The target is an antibiotic biosynthesis monooxygenase from Burkholderiales. The site was a mostly helical surface with a short adjoining loop, and the binder was an antibody Fv. All structures and effects on binding described here came from computational prediction, not from laboratory measurement.

Target sequence: MPNASASDPAAPVFRVDKFVVPAEALPEVIAQIKRVHTILEKVPGCLRRRVLSQTGGAGEFNVINYIEWASADAIAAAVQLVQQQFEHEGFDPAAFMKQLGVRADMGFYSEV

Starting Fv: VH: QVQLQESGAELVRPGASVKLSCKASGYTFTNYRINWVKQRPGQGLEWIGNIRPSNGNTNYNQKFKDKATLTVDKSSNTAYIQLSSPTSEDSAVYYCTRLEFGKDYWGQGTTLTVSA VL: DIQLTQSPALMSASPGEKVTMTCSASSSIILIYWYQQKPRSSPKPWIYLTDNLASGVPARFSGSGSGTSYSLTISSMEAEDAATYYCQQMSGKSWTFGGGTKLELK

Structure prediction before any mutation:
Amino acid sequence: MPNASASDPAAPVFRVDKFVVPAEALPEVIAQIKRVHTILEKVPGCLRRRVLSQTGGAGEFNVINYIEWASADAIAAAVQLVQQQFEHEGFDPAAFMKQLGVRADMGFYSEV
Amino acid sequence: QVQLQESGAELVRPGASVKLSCKASGYTFTNYRINWVKQRPGQGLEWIGNIRPSNGNTNYNQKFKDKATLTVDKSSNTAYIQLSSPTSEDSAVYYCTRLEFGKDYWGQGTTLTVSA
Amino acid sequence: DIQLTQSPALMSASPGEKVTMTCSASSSIILIYWYQQKPRSSPKPWIYLTDNLASGVPARFSGSGSGTSYSLTISSMEAEDAATYYCQQMSGKSWTFGGGTKLELK
Repeated sequence: MPNASASDPAAPVFRVDKFVVPAEALPEVIAQIKRVHTILEKVPGCLRRRVLSQTGGAGEFNVINYIEWASADAIAAAVQLVQQQFEHEGFDPAAFMKQLGVRADMGFYSEV
Repeated sequence: QVQLQESGAELVRPGASVKLSCKASGYTFTNYRINWVKQRPGQGLEWIGNIRPSNGNTNYNQKFKDKATLTVDKSSNTAYIQLSSPTSEDSAVYYCTRLEFGKDYWGQGTTLTVSA
Repeated sequence: DIQLTQSPALMSASPGEKVTMTCSASSSIILIYWYQQKPRSSPKPWIYLTDNLASGVPARFSGSGSGTSYSLTISSMEAEDAATYYCQQMSGKSWTFGGGTKLELK
């Protein structure tokens, strides 16, 4: 079967953030991810948002933040908007994660 | 539960420097900025500025940069606003507030009266 | 700096009437916030991120807009909705408030 071209302009770009979250921090971390999602749904090109909890397997990550984007430009706009809102709040995501003992592996992916 | 407890009403003479306080509780003080907002009687809201408690960094409304000085004491979870050389135009209610998308937390306000 | 102009400065509505008030920005902004304030009380968050209702806000309220034009709508006026409403924006490192719309019960 022929594969879709790698240059397909409609192919989504995926942001996948993987977290190791201590059990006592789960509600607070999930609430913060969902709060960021309320900002992202205002951004054109944010196609889908999911927060996932591990139900099995040997992997170390128990929480996933999953976002589908229409383009890299939409991602850049979203990052800027989230950072601006956090700056106004004074919220520091890195400090938040460190205080709660959370480890993160954050990345962008494309369908192959 | 998050609370911002402001200091009591102040009556000062023109020119007598004054310092108002905002004691925070129910959250990690260093994780969020404290904003200050002025409201003169019968008038709207004016943002004065904010401070990041973890490092003391400030942003000021240019209108207030020569009037207000924002500080914190991390050991007591308290933010301060100091007003230099007060005049009758500084008579207002001063609010401290902490932003969290749709869950803003506001102090009860401190009434400052500057009178001869 | 971005200025926010609220219109009208003063309005009244009878119970059951639809109410719409506006907030205009001097240049394009991305998101607006609304606060309700009653006499002798601190402002309360009312609408955030343009169209999200704050906790406890009745479903008859809605927010809308983009660019330089934003509005707050009450689908059916109730007595407790009489208050002053302020819009606010956050761009750069500063906050800006509108001058307020005072809504009175007719």

Numbering is sequential along each chain; antibody residues are marked heavy or light, and unmarked residues are the target's. At the start, the heavy chain gripped the stretch from Glu87 to Phe91 and reached Arg35 and Gln99. The light chain covered Thr38, Ile39 and Lys42, along with Leu81, Gln85 and His88. Each mutant was compared with its parent, the best design up to that point.

For heavy Arg33→His/Phe101→Gln, predicted binding was higher. Heavy His33 gave up the arginine's salt bridge to Glu87 but kept the hydrogen bonds to the backbones of Glu87 and Glu89. Heavy Gln101 traded the ring's packing against Ile39, Gln85 and Glu89 for a hydrogen bond to the Arg35 backbone. An amide may suit these charged surroundings better, though neither mutation was tested alone. This mutant became the parent.

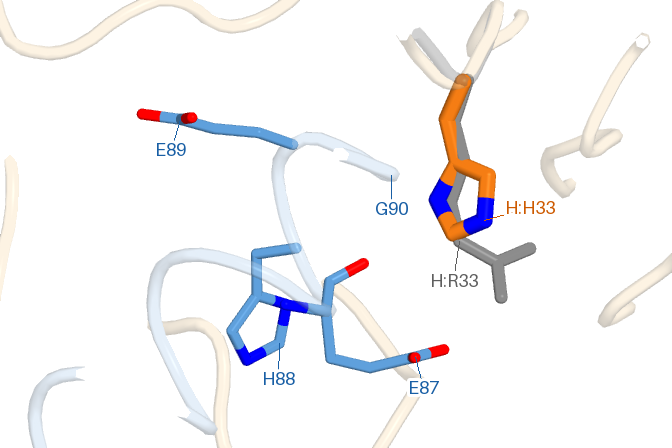
Heavy Arg33→His beside Glu87, His88, Glu89 and Gly90, with the old side chain gray, the new one orange and target residues blue. These views use one predicted model apiece and draw its polar contacts as dashes; the description keeps to bonds found in a majority of the models.

Under heavy Asn31→Asp/Leu99→Ile, the modelled interface became neither stronger nor weaker. Heavy Asp31 still hydrogen-bonded to Gln99, and heavy Ile99 still lay against His88 and Glu89. Heavy His33 and heavy Arg52 lost their hold on Glu87, suggesting that it was dispensable. The parent stayed.

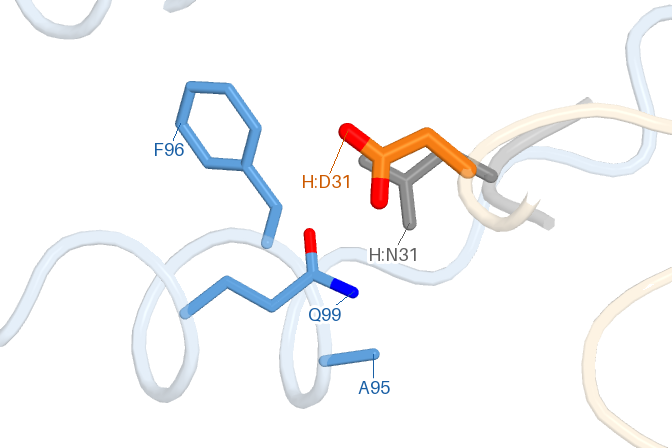
Heavy Asn31→Asp with Ala95, Phe96 and Gln99.

Heavy Leu99→His/light Ser91→Tyr neither helped nor hurt predicted binding. Heavy His99 kept the leucine's packing and added a hydrogen bond to Gln85, while light Tyr91 lost the serine's backbone bond to His88. The two may have cancelled, and neither was kept.

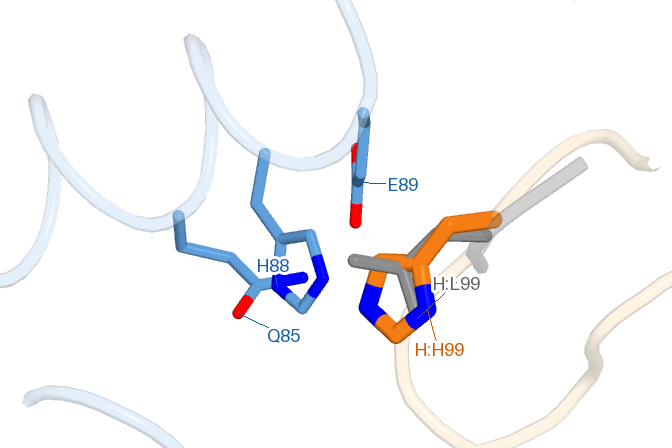
Heavy Leu99→His among Gln85, His88 and Glu89.

For heavy Asn31→Arg/Tyr32→Trp, computed binding held steady. In the first heavy loop, the long arginine reached Glu28 for a salt bridge while preserving the bond to Gln99. The tryptophan stayed against Glu89 but lost the tyrosine's contact with Phe91. The exchange brought no net benefit, so the parent stood.

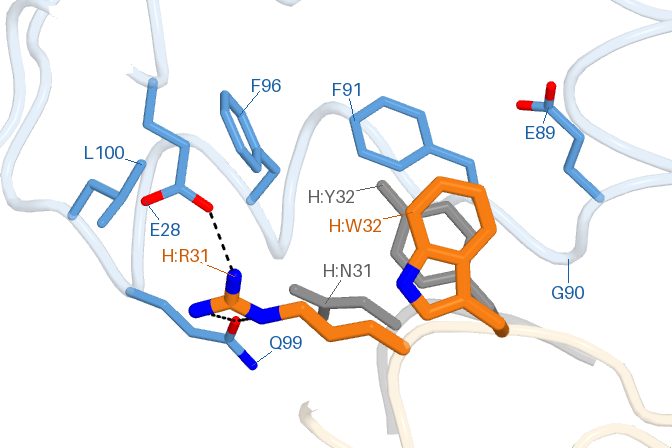
Heavy Asn31→Arg/Tyr32→Trp with Glu28, Glu89, Phe91 and Gln99.

With heavy Thr30→Ser/Tyr32→Phe/Arg52→Tyr, the predicted interface became weaker. Heavy Tyr52 still rested on Gly90 but lacked the arginine's salt bridge to Glu87 and hydrogen bond to the Gly90 backbone. Heavy Phe32 left Phe91 and only grazed Glu89, and heavy Ser30 lost a faint contact with Gln99. The links from heavy Asn31 to Gln99 and heavy Glu100 to Arg35 also went. The damage looked distributed, and the mutant was dropped.

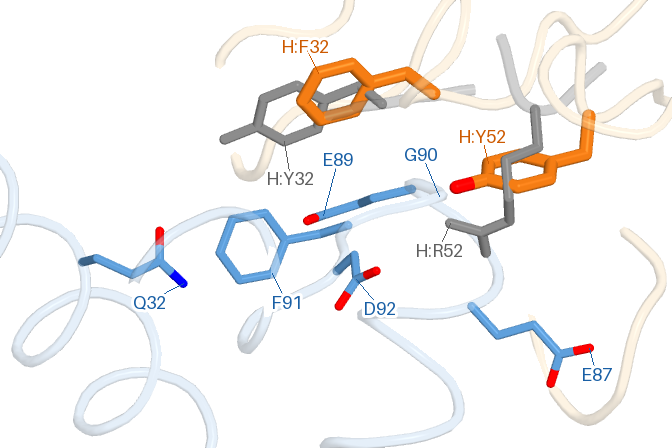
Heavy Arg52→Tyr/Tyr32→Phe near Glu87, Glu89, Gly90 and Phe91.

Heavy Thr30→Ser/light Ser94→Arg made no real difference to computed binding and was not kept. The original residues only brushed Gln99 and His88, respectively, and their replacements made no lasting contact, so there was probably little to lose.

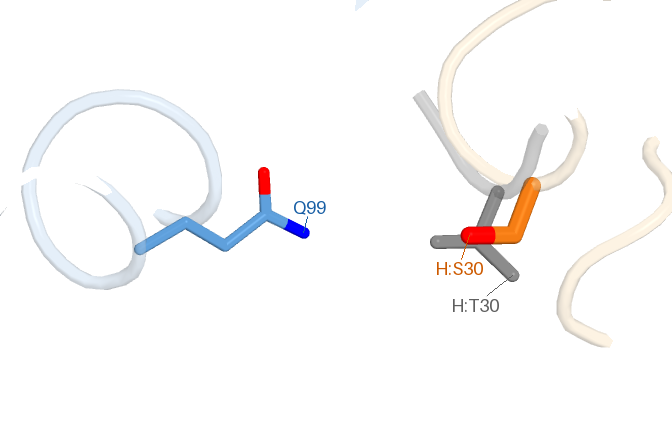
Heavy Thr30→Ser near Gln99.

For light Tyr48→Gly/Leu49→Ala, predicted binding was far lower. Light Leu49, in the second light loop, had covered Thr38 and Ile39, whereas alanine only skimmed Thr38 and Lys42. The framework tyrosine had hardly touched Thr38, but a flexible glycine there may have unsettled the loop. Light Asp51 also came near the like-charged Glu41, and heavy Gln101 lost Arg35. Lost hydrophobic cover plausibly contributed, and the parent was retained.

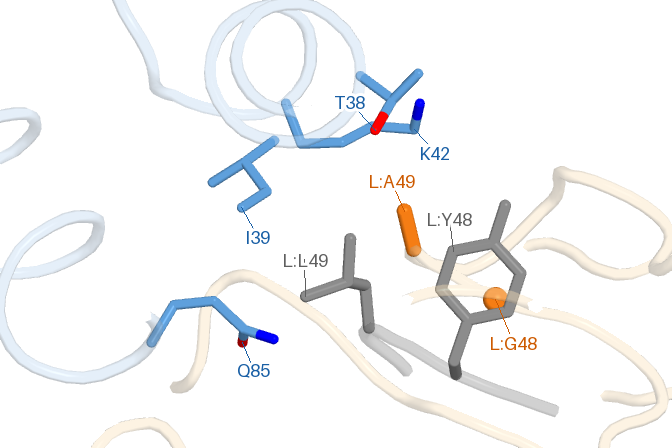
Light Tyr48→Gly/Leu49→Ala with Thr38, Ile39, Lys42 and Gln85.

Under heavy Leu99→Ala/Glu100→Gln, the modelled interface became stronger. In the third heavy loop, alanine still reached His88 and Glu89, while glutamine surrendered the salt bridge to Arg35 for glancing contacts. The heavy chain let go of Glu87, but light Ile30 settled against Gln84, light Tyr33 packed against Gln85, and the light Leu49 backbone bonded to Lys42. The pair may have let the light chain sit closer. This mutant became the parent.

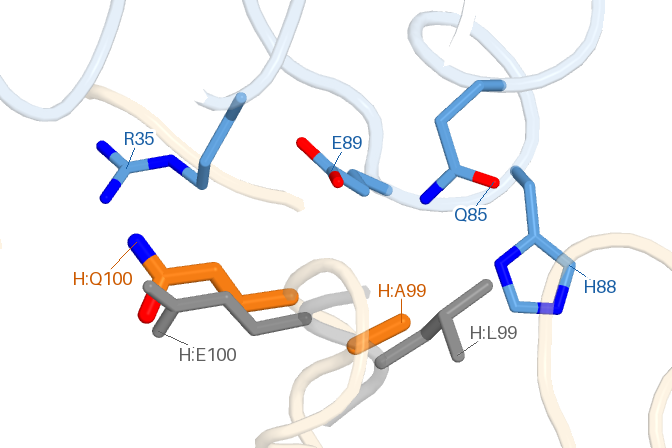
Heavy Leu99→Ala/Glu100→Gln with Arg35, Gln85, His88 and Glu89.

Heavy His33→Tyr/heavy Pro53→Thr/light Met90→Ser neither improved nor impaired predicted binding. Heavy Tyr33 reproduced the histidine's contacts with Glu89 and Gly90, and heavy position 53 stayed off the target. Light Ser90 exchanged packing against Gln84 and Glu87 for a hydrogen bond to His88, as light Gln88 lost its own bond to that histidine. The parent was unchanged.

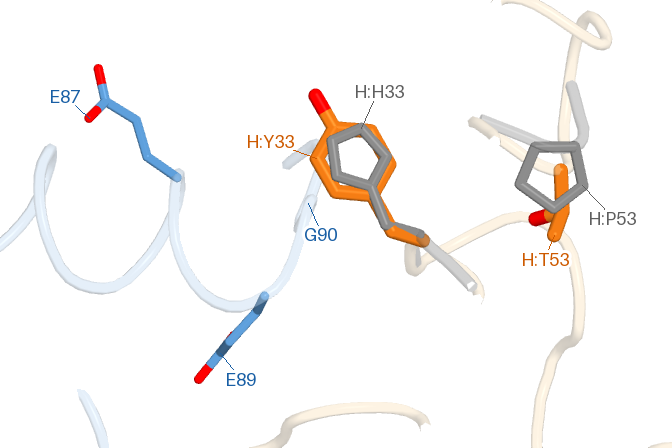
Heavy His33→Tyr/Pro53→Thr with Glu87, Glu89 and Gly90.

For heavy Gln101→Ser/light Lys93→Ser, computed binding was lower. Heavy Ser101 kept its backbone bond to Glu89 but was apparently too short to reach Arg35 and Ile39. Light Ser93 gained a hydrogen bond to Glu87, which the lysine had only brushed, while the first light loop came away from Leu81. Lost packing probably outweighed the gain, and the mutant was set aside.

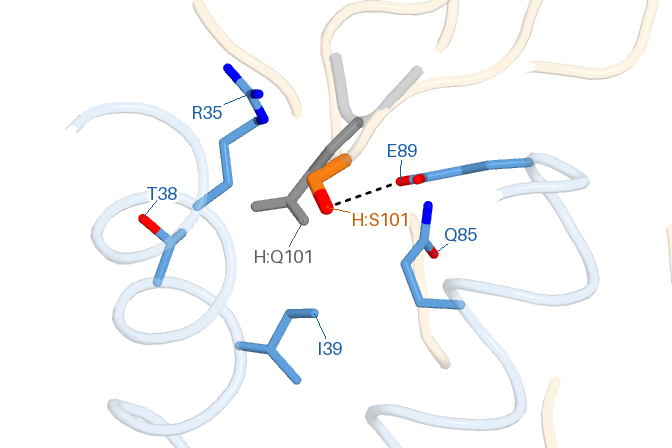
Heavy Gln101→Ser with Arg35, Thr38, Ile39, Gln85 and Glu89.

With heavy Arg52→Gly/light Tyr33→Arg, the predicted interface was about as strong as before. Glycine removed the hydrogen bond to the Gly90 backbone. Light Arg33, with several donor groups, bonded to Gln84 and His88 as well as the tyrosine's partner, Gln85. That may have offset both this loss and others on the light chain. Neither mutation was carried forward.

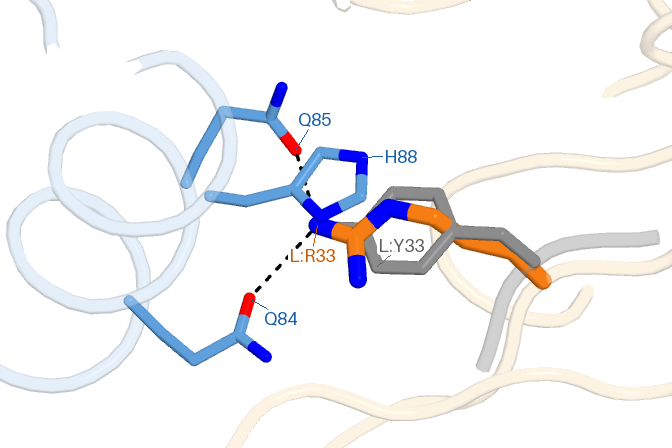
Light Tyr33→Arg beside Gln84, Gln85 and His88.

Heavy Ala99→Ile/light Asp51→Ser/light Trp95→Leu left modelled binding much the same. Isoleucine touched His88 and Glu89 as alanine had, and serine replaced the salt bridge to Lys42 with a hydrogen bond. Leucine lost the tryptophan's hydrogen bond and most of its packing at His88. The contacts do not explain why this cost so little. The parent stayed.

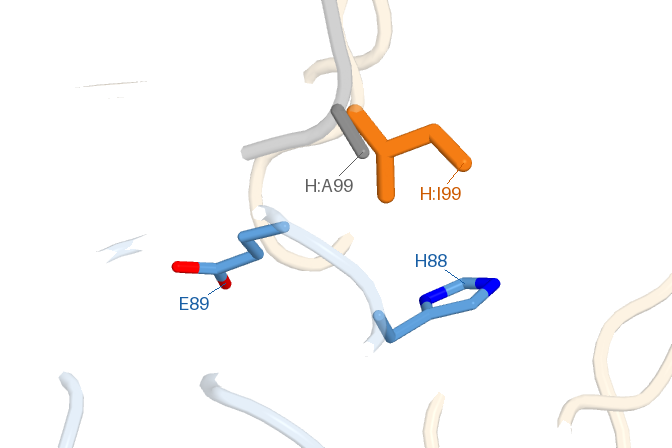
Heavy Ala99→Ile against His88 and Glu89.

For heavy Gln100→Lys/heavy Lys103→Ser/light Met90→Ser, predicted binding was higher. Heavy Lys100 packed against Arg35 despite their like charges, heavy position 103 remained out of contact, and light Ser90 kept only the methionine's packing with His88. Heavy His33 gained hydrogen bonds to the backbones of His88 and Gly90, while heavy Arg52 and heavy Gln101 lost theirs to Gly90 and Arg35. A better-seated histidine may have helped, but no single mutation could be credited. All three were kept.

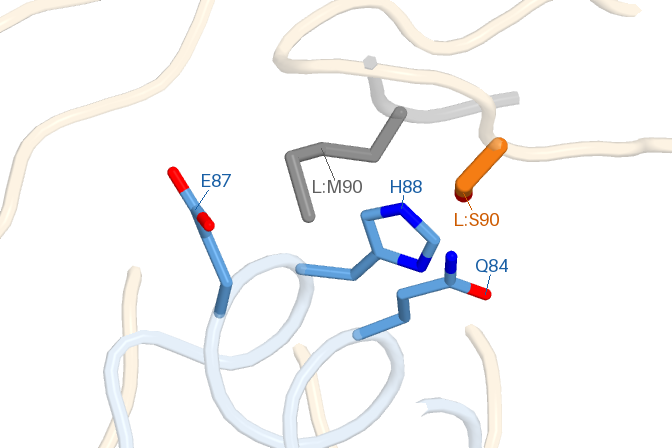
Light Met90→Ser with Gln84, Glu87 and His88.

Under heavy Ala99→Asn/light Leu49→Tyr, the computed interface became far weaker. Asparagine added a hydrogen bond to the His88 backbone. Tyrosine still covered Thr38 and Ile39 and bonded to Arg35 and Glu89, though the backbone bond to Lys42 went. These contacts hardly account for the drop; crowding or the cost of burying polar groups might. The mutant was discarded.

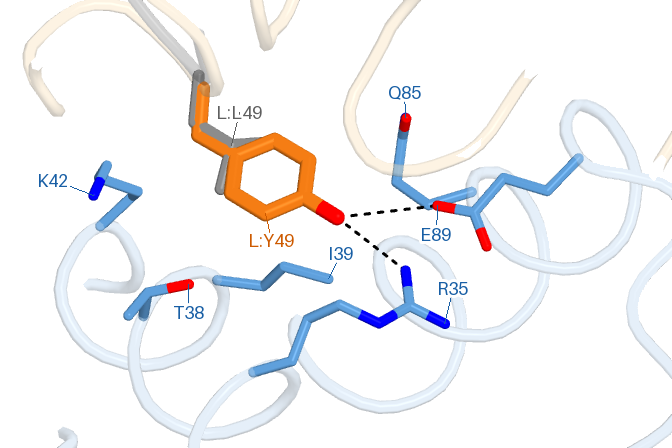
Light Leu49→Tyr among Arg35, Thr38, Ile39, Lys42 and Glu89.

Heavy His33→Gln/light Trp95→Gln hurt predicted binding badly. Heavy Gln33 kept most of the histidine's contacts but bonded to the backbone of Glu87 instead of Gly90. Light Gln95 still touched His88 and added a hydrogen bond to it, while light Gly92 lost one. Flexible amides may have held this segment less well than rigid rings, although leucine had been tolerated at light position 95. The parent stood.

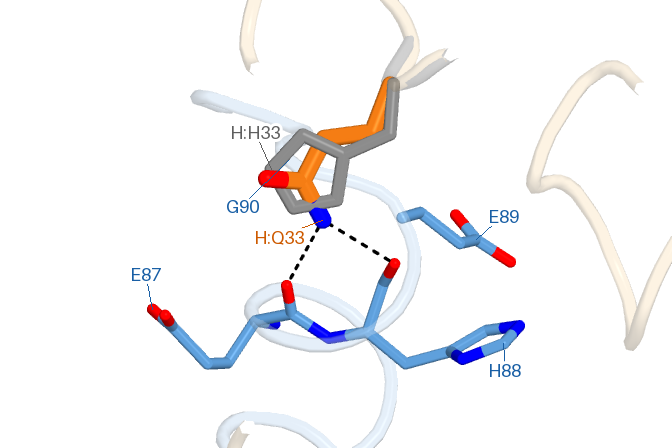
Heavy His33→Gln beside Glu87, His88, Glu89 and Gly90.

The best design overall carried heavy Arg33→His/Leu99→Ala/Glu100→Lys/Phe101→Gln/Lys103→Ser and light Met90→Ser. It was predicted to bind far better than the starting Fv, with a confidently modelled interface.

Final Fv: VH: QVQLQESGAELVRPGASVKLSCKASGYTFTNYHINWVKQRPGQGLEWIGNIRPSNGNTNYNQKFKDKATLTVDKSSNTAYIQLSSPTSEDSAVYYCTRAKQGSDYWGQGTTLTVSA VL: DIQLTQSPALMSASPGEKVTMTCSASSSIILIYWYQQKPRSSPKPWIYLTDNLASGVPARFSGSGSGTSYSLTISSMEAEDAATYYCQQSSGKSWTFGGGTKLELK

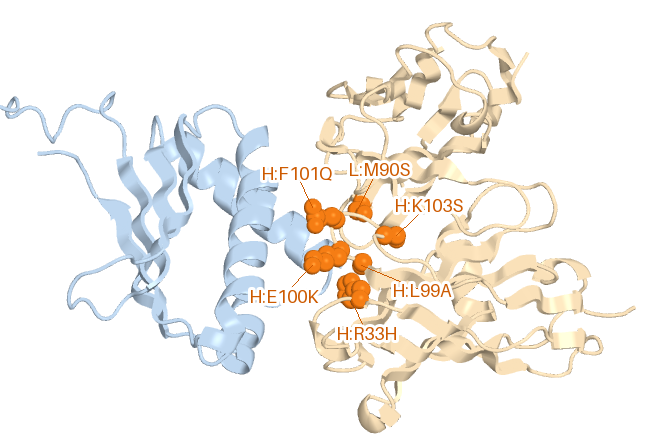
The final complex, with the target pale blue, the Fv pale orange and side chains that differ from the start as orange spheres.

The predictions favored a binder that held His88 through Gly90 while covering Thr38 and Ile39. On the heavy chain, that meant histidine at 33 against the target backbone (tyrosine was tolerated), alanine at 99 (isoleucine served too), lysine or glutamine rather than glutamate at 100, and a glutamine long enough to reach Arg35 at 101. On the light chain, it meant a medium-sized hydrophobic leucine at 49, hydrogen-bonding partners for Gln85 at 33 and for Lys42 at 51 and 52, and packing around His88 from serine at 90 and tryptophan at 95.

Since mutations were always combined, the warnings apply to combinations. The predictions went most strongly against truncating light 48 and 49, pairing heavy Asn99 with light Tyr49, and placing glutamine at both heavy 33 and light 95. The mutants carrying heavy Ser101 or heavy Tyr52 were also disfavored. Extra hydrogen bonds and salt bridges were, by themselves, a poor guide to predicted binding.